# A nanobody against the helical face of a DUF7344 protein

The surface this nanobody covers is mostly helical, with acidic side chains set among aromatic and small nonpolar ones. It belongs to a DUF7344 domain-containing protein from Haloarcula. All structures and binding outcomes here are computed, not measured.

Target sequence: MDQHEQPAETSGLPSERLDTLLRALAAEPRRIIYIYLAEHDSATVTELTDVVVGWVKARGRDADACNWDDTRTALHHRHLPVLDDAGIVTYDADQQTATLASLPPSTIEILATITDLDRAEADHEH

Starting nanobody: EVQLVESGGGLVQPGGSLRLSCAASGFTISDNPNSWVRQAPGKGLEWIGKIEDDGDTSYNPSLKSLVTISRDNSKNTLYLQMNSLRAEDTATYYCATAIPGRGGSHDMYWGQGTTVTVSS

Modelled complex:
Amino acid sequence: MDQHEQPAETSGLPSERLDTLLRALAAEPRRIIYIYLAEHDSATVTELTDVVVGWVKARGRDADACNWDDTRTALHHRHLPVLDDAGIVTYDADQQTATLASLPPSTIEILATITDLDRAEADHEH
Amino acid sequence: EVQLVESGGGLVQPGGSLRLSCAASGFTISDNPNSWVRQAPGKGLEWIGKIEDDGDTSYNPSLKSLVTISRDNSKNTLYLQMNSLRAEDTATYYCATAIPGRGGSHDMYWGQGTTVTVSS
């Protein structure tokens, strides 16, 4: 009988919030979505699909991951719900529109740090 | 073979207007949704808008008053009209189309881009 005692309190634990954010951004499409919405605030699933596919193709990874329909389906059924559950976006599944959530400044700093390498690679010319 | 070729870029003064063209070959432009995106130097991609196969358009709200997407199906060509251009509109502009293949294999095709420079 182990003492995995982590009572659910209103104050929460910073490590649980960090774990949630890291899990939410553990997939490249979710990081691309966050980067885009941090700059543009809201987008439809169609818009995000174009952006995610374009981003991946610019990095030279087109064969394994980036069918447009597969990407759109994954955004709608998996990636946007995961970001919504983590509190990073608000996803309206009926309108298929995602909006950046209202985020505390400390959360914004963590998300920016997690995505910093993705932004540098997107800017790579050659 | 599927190809998209953008043209009409160049140097323009602030406040000016420009129409970009995207000539499609190897597929019918009106059978597919078509998008315009742009990338300013040192920035990520920015979605401009999309025209659906039924002709409905949607736009990035920050650009909606400045841009119009249209197409000429007889020329198999997509257009982007841009007005009241500003320095921040300096970018490479791309057209893109997702074309379904057989089964679940659909690819997004992009043109090589055309560069617009807005400079006084």

Numbering runs sequentially along each chain, without an antibody scheme. At the start, the binder's framework lies against target Y36, H40, E47, D50 and G54, while its CDR3 loop reaches target N67, W68 and D69. Each variant makes one swap in the reference, the best design so far.

## CDR3 around target W68

What does A98R do in the binder's CDR3?

Prediction: It ranks worse. Alanine rests against target W68, whereas the arginine variant cannot be placed reliably on the target. A long, charged side chain probably has too little room beside that ring.

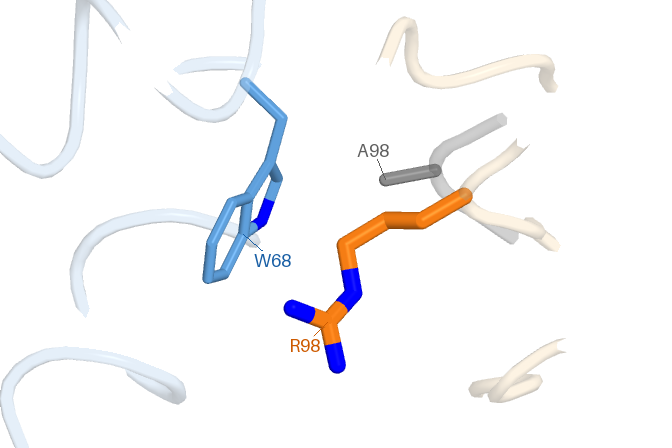
A98R beside target W68, with the old side chain in gray, the new one in orange and target residues in blue. Here and below, any dashes link polar atoms that lie close in one sampled model; a bond that most other predictions lack is treated as absent in the text.

How does M108N, further along CDR3, fare?

Prediction: The calculation disfavors it. Methionine lies against target D50, V53 and W68, and with asparagine the binding arrangement becomes uncertain. The amide may be poorly accommodated in this partly nonpolar spot.

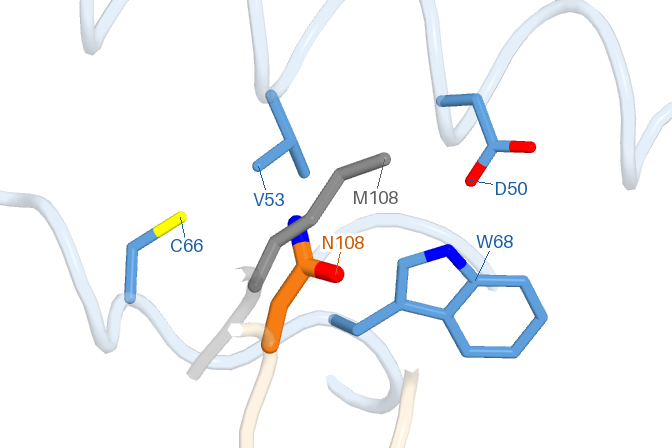
M108N with target D50, V53, C66 and W68.

What about M108H at the same position?

Prediction: This variant is expected to be a weaker binder. No dependable pose emerges, and a rigid, polar ring may fit badly where flexible methionine meets target V53 and W68.

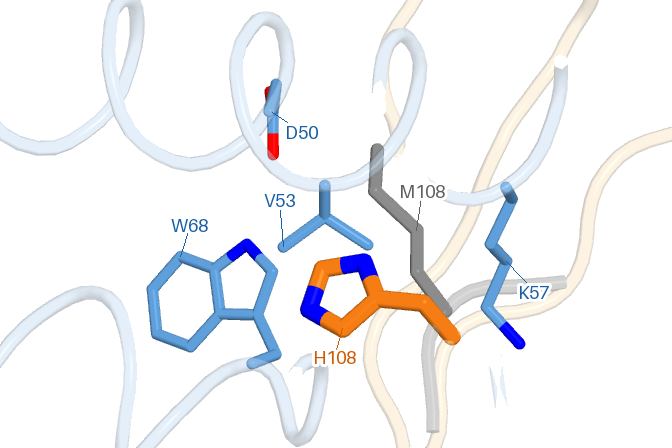
M108H laid onto the reference pose, with target D50, V53, K57 and W68.

What follows from H106F in CDR3?

Prediction: It is inferior by the score. Histidine hydrogen-bonds to target D69, while its backbone bonds to N67 and W68. Phenylalanine leaves the pose in doubt, perhaps because a larger, nonpolar ring is a poor neighbor for the carboxylate.

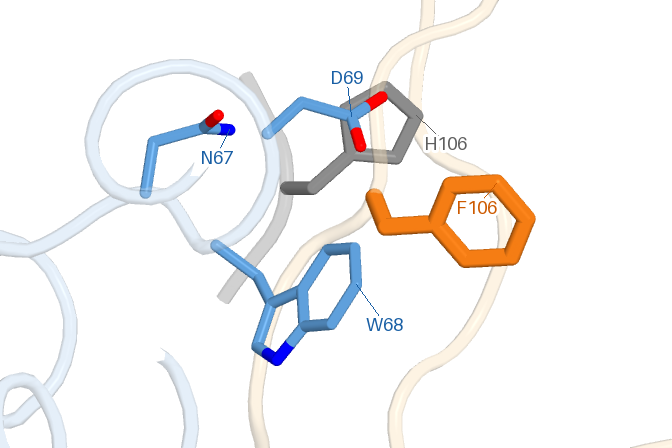
H106F with target N67, W68 and D69.

## CDR1 and target D50

How does S35H in the binder's CDR1 compare?

Prediction: It ranks about the same and is not kept. Serine hydrogen-bonds to target D50, but the histidine variant adopts a different pose, with the new ring against target L22. A similar rank can therefore conceal a different interface.

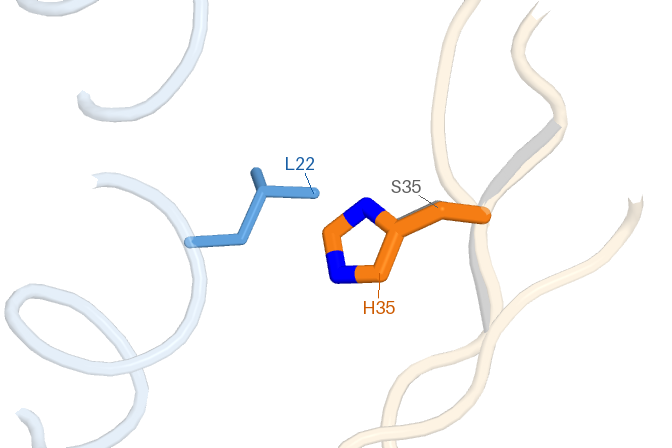
S35H near target L22, with the old binder laid onto the new pose.

## CDR3 along target C66 to D69

Back in CDR3, what is the effect of H106S?

Prediction: The rank hardly moves, and the reference stays. Serine preserves the backbone bonds to target N67 and W68 and the hydrogen bond to D69. It gives up histidine's packing against D69 but adds a backbone bond there. Elsewhere, binder K43 gains a salt bridge to target E39, with no evident net benefit.

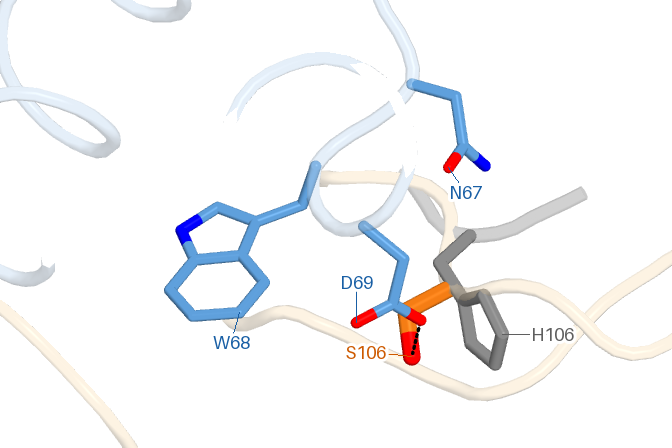
H106S beside target N67, W68 and D69.

One position along, how does D107T fare?

Prediction: It ranks worse. Aspartate only grazes target C66 and N67, yet the threonine variant has no trustworthy pose. Those faint contacts do not explain the result, though branching close to the backbone might disturb the loop.

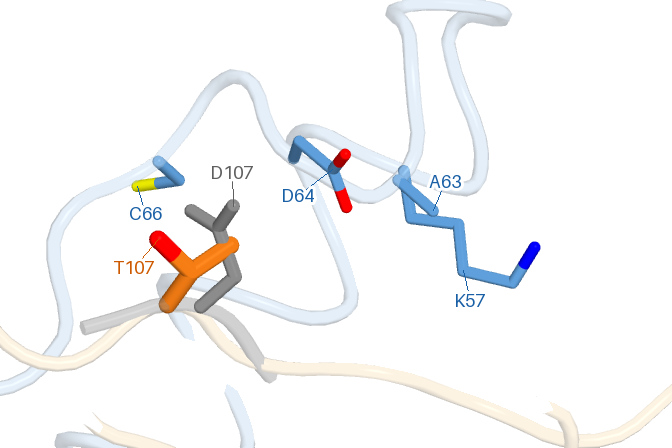
D107T with target K57, A63, D64 and C66.

What does S105Y do in the same loop?

Prediction: A weaker binder is expected. Serine makes only glancing contact with target N67, and tyrosine leaves the complex poorly defined. Its bulk may be hard to fit beside the backbone bonds of binder H106.

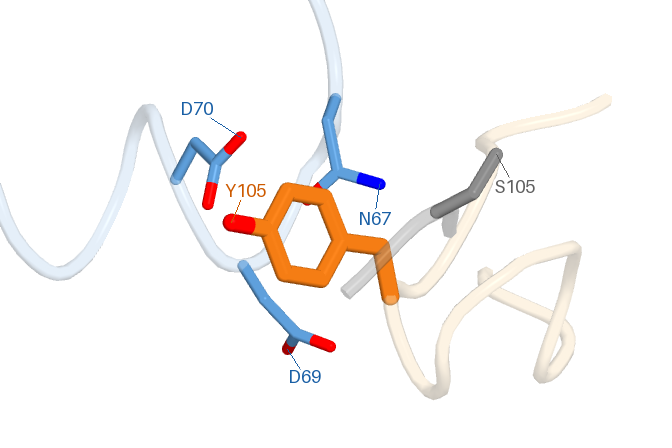
S105Y laid onto the reference pose, with target N67, D69 and D70.

Where does H106N rank?

Prediction: It comes out about level, so histidine stays. Asparagine keeps the backbone bonds to target N67 and W68 and still rests against D69, now hydrogen-bonding to it through the binder backbone. The salt bridge from binder K43 to target E39 appears again. Much of this position's role seems to lie in its main chain.

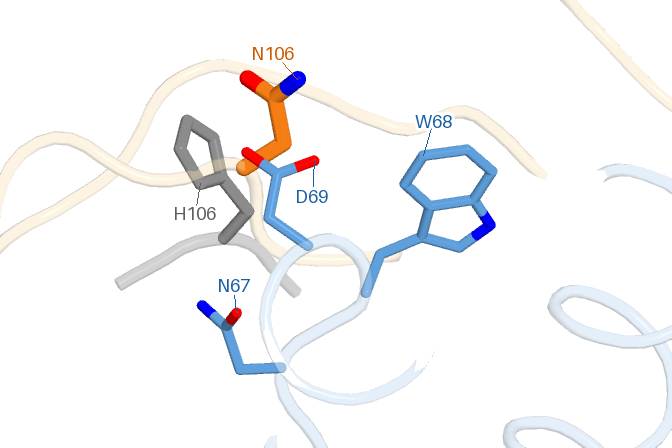
H106N with target N67, W68 and D69.

What happens with M108S in CDR3?

Prediction: It ranks far better and becomes the reference. Methionine's packing against target D50, V53 and W68 gives way to light contact with V53, K57 and C66, so the contacts alone do not explain the gain. Since asparagine and histidine both rank worse than methionine, polarity is unlikely to be enough. Serine's small size may let the loop settle more comfortably against the target.

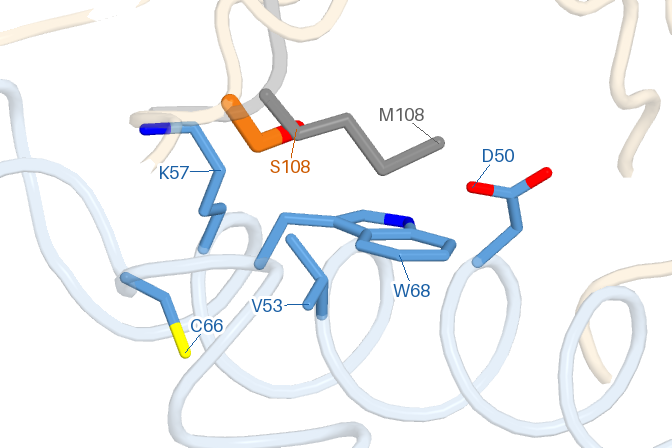
M108S among target D50, V53, K57, C66 and W68.

With S108 in place, what does the neighboring swap Y109R do?

Prediction: It is disfavored by the calculation. Neither tyrosine nor arginine holds a consistent contact with the target, so the interface offers no direct explanation. Tyrosine may help support the shape of CDR3.

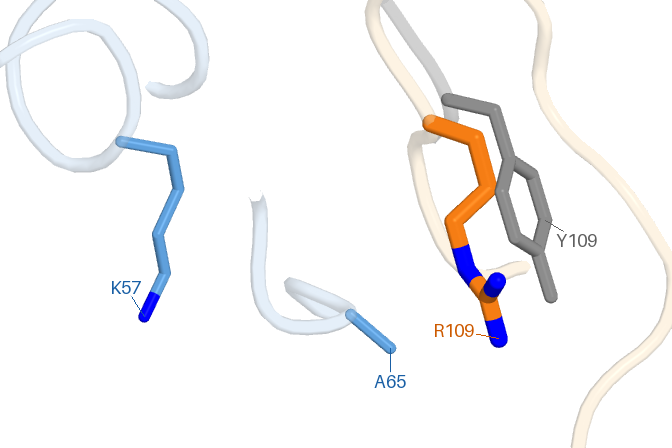
Y109R with target K57 and A65.

## CDR2 and target T46

How does K50R in the binder's CDR2 compare?

Prediction: It is superior by the score and is carried forward with M108S. In the reference, lysine touches target T46 but no longer shows the starting design's salt bridge to target D50. Arginine keeps the T46 contact, makes that bridge and also lies against target W68. Its longer reach and flat guanidinium group plausibly let it serve the acid and the ring together.

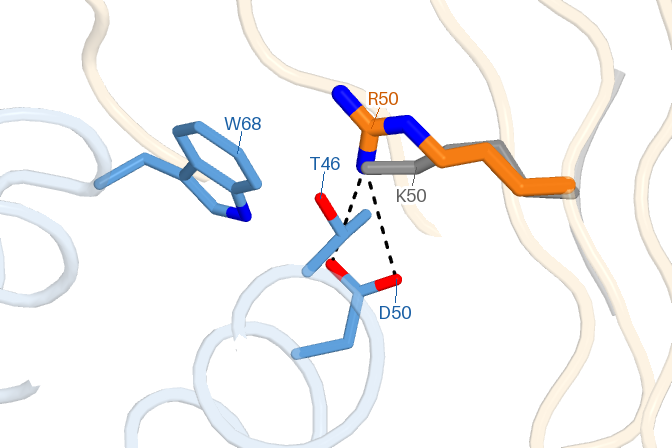
K50R with target T46, D50 and W68.

## The middle of CDR3

What comes of G104H?

Prediction: It ranks worse. Glycine just brushes target D69, while histidine finds no lasting partner, and binder S108 loses a backbone hydrogen bond to target K57. Glycine may allow a loop shape that histidine makes costly.

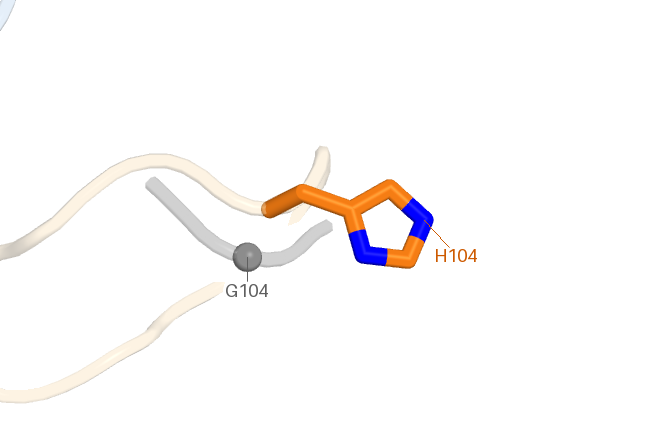
G104H, with no target residue near enough to be drawn.

How does D107M fare?

Prediction: It is expected to be a stronger binder, and the swap joins M108S and K50R in the reference. By this stage aspartate hydrogen-bonds to target N67, whereas methionine packs against both C66 and N67. Hydrogen bonds also disappear elsewhere, from binder S105 and the H106 backbone to target N67, and from the binder S108 backbone to target K57. Packing by a long, flexible side chain seems to outweigh those losses. Threonine, tried in the starting design, may lack the reach.

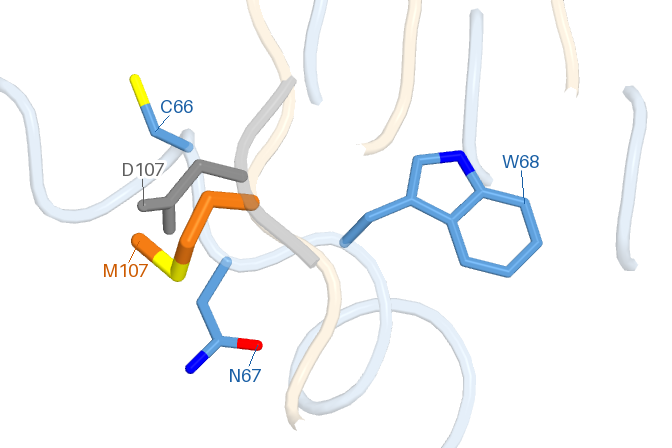
D107M beside target C66, N67 and W68.

What does H106N do now that it sits next to M107?

Prediction: The rank is essentially unchanged, and the reference keeps histidine. Both residues pair backbone to backbone with target W68 and D69, and both hydrogen-bond to D69 and lie against it. The matching contacts fit the matching rank.

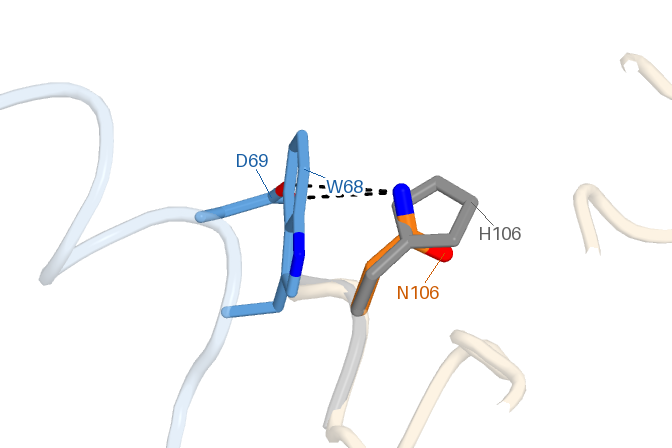
H106N with target W68 and D69.

## CDR2 and target D50

What is the effect of R50G in the binder?

Prediction: The variant is inferior by the score. Glycine has no side chain to replace arginine's salt bridge to target D50 or its packing against T46 and W68, and it makes no stable contact. This supports the idea that those interactions contribute to predicted binding.

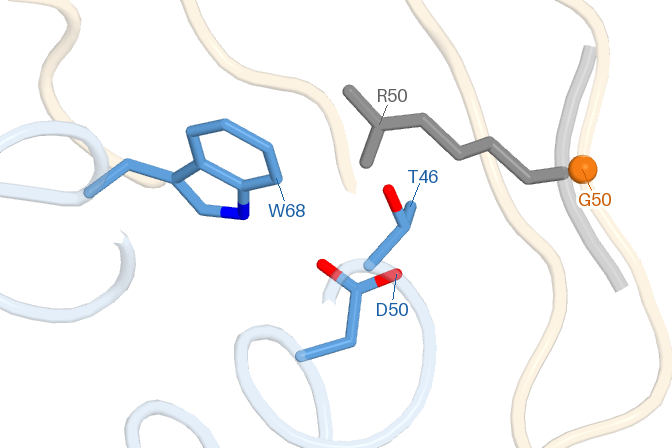
R50G with target T46, D50 and W68.

## The whole interface

The best design carries K50R, D107M and M108S. It ranks far better than the start, and its interface is predicted with confidence.

Its sequence: EVQLVESGGGLVQPGGSLRLSCAASGFTISDNPNSWVRQAPGKGLEWIGRIEDDGDTSYNPSLKSLVTISRDNSKNTLYLQMNSLRAEDTATYYCATAIPGRGGSHMSYWGQGTTVTVSS

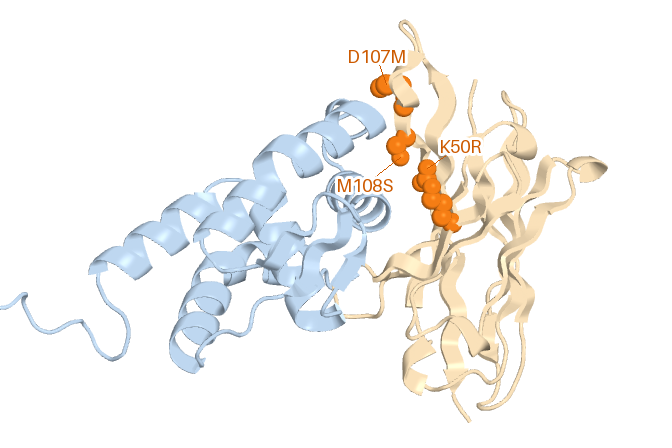
The whole final complex, with the target in pale blue, the binder in pale orange and the side chains changed by K50R, D107M and M108S as orange spheres.

The predictions favor a binder that surrounds target D50 and W68. Binder S35 and W47 hydrogen-bond to the acid, a small alanine at 98 meets the ring, and arginine at 50 engages both. The framework, which no variant alters, extends the contact: binder L45 covers target G54 and W55, binder W110 lies on G54 and K57, and binder E46 meets H40.

In CDR3, the calculation favors main-chain pairing with target C66, W68 and D69. Binder position 108 does best with a small serine, which in the best design bonds backbone to backbone with target C66 and rests against W68. Position 107 prefers flexible, nonpolar methionine, and position 106 accepts a polar histidine, serine or asparagine.

The predictions disfavor large replacements at binder positions 98, 104 and 105, phenylalanine at 106, threonine at 107, and asparagine or histidine at 108. They also argue against removing the side chain at 50, or trading Y109 for arginine even though it makes no steady target contact.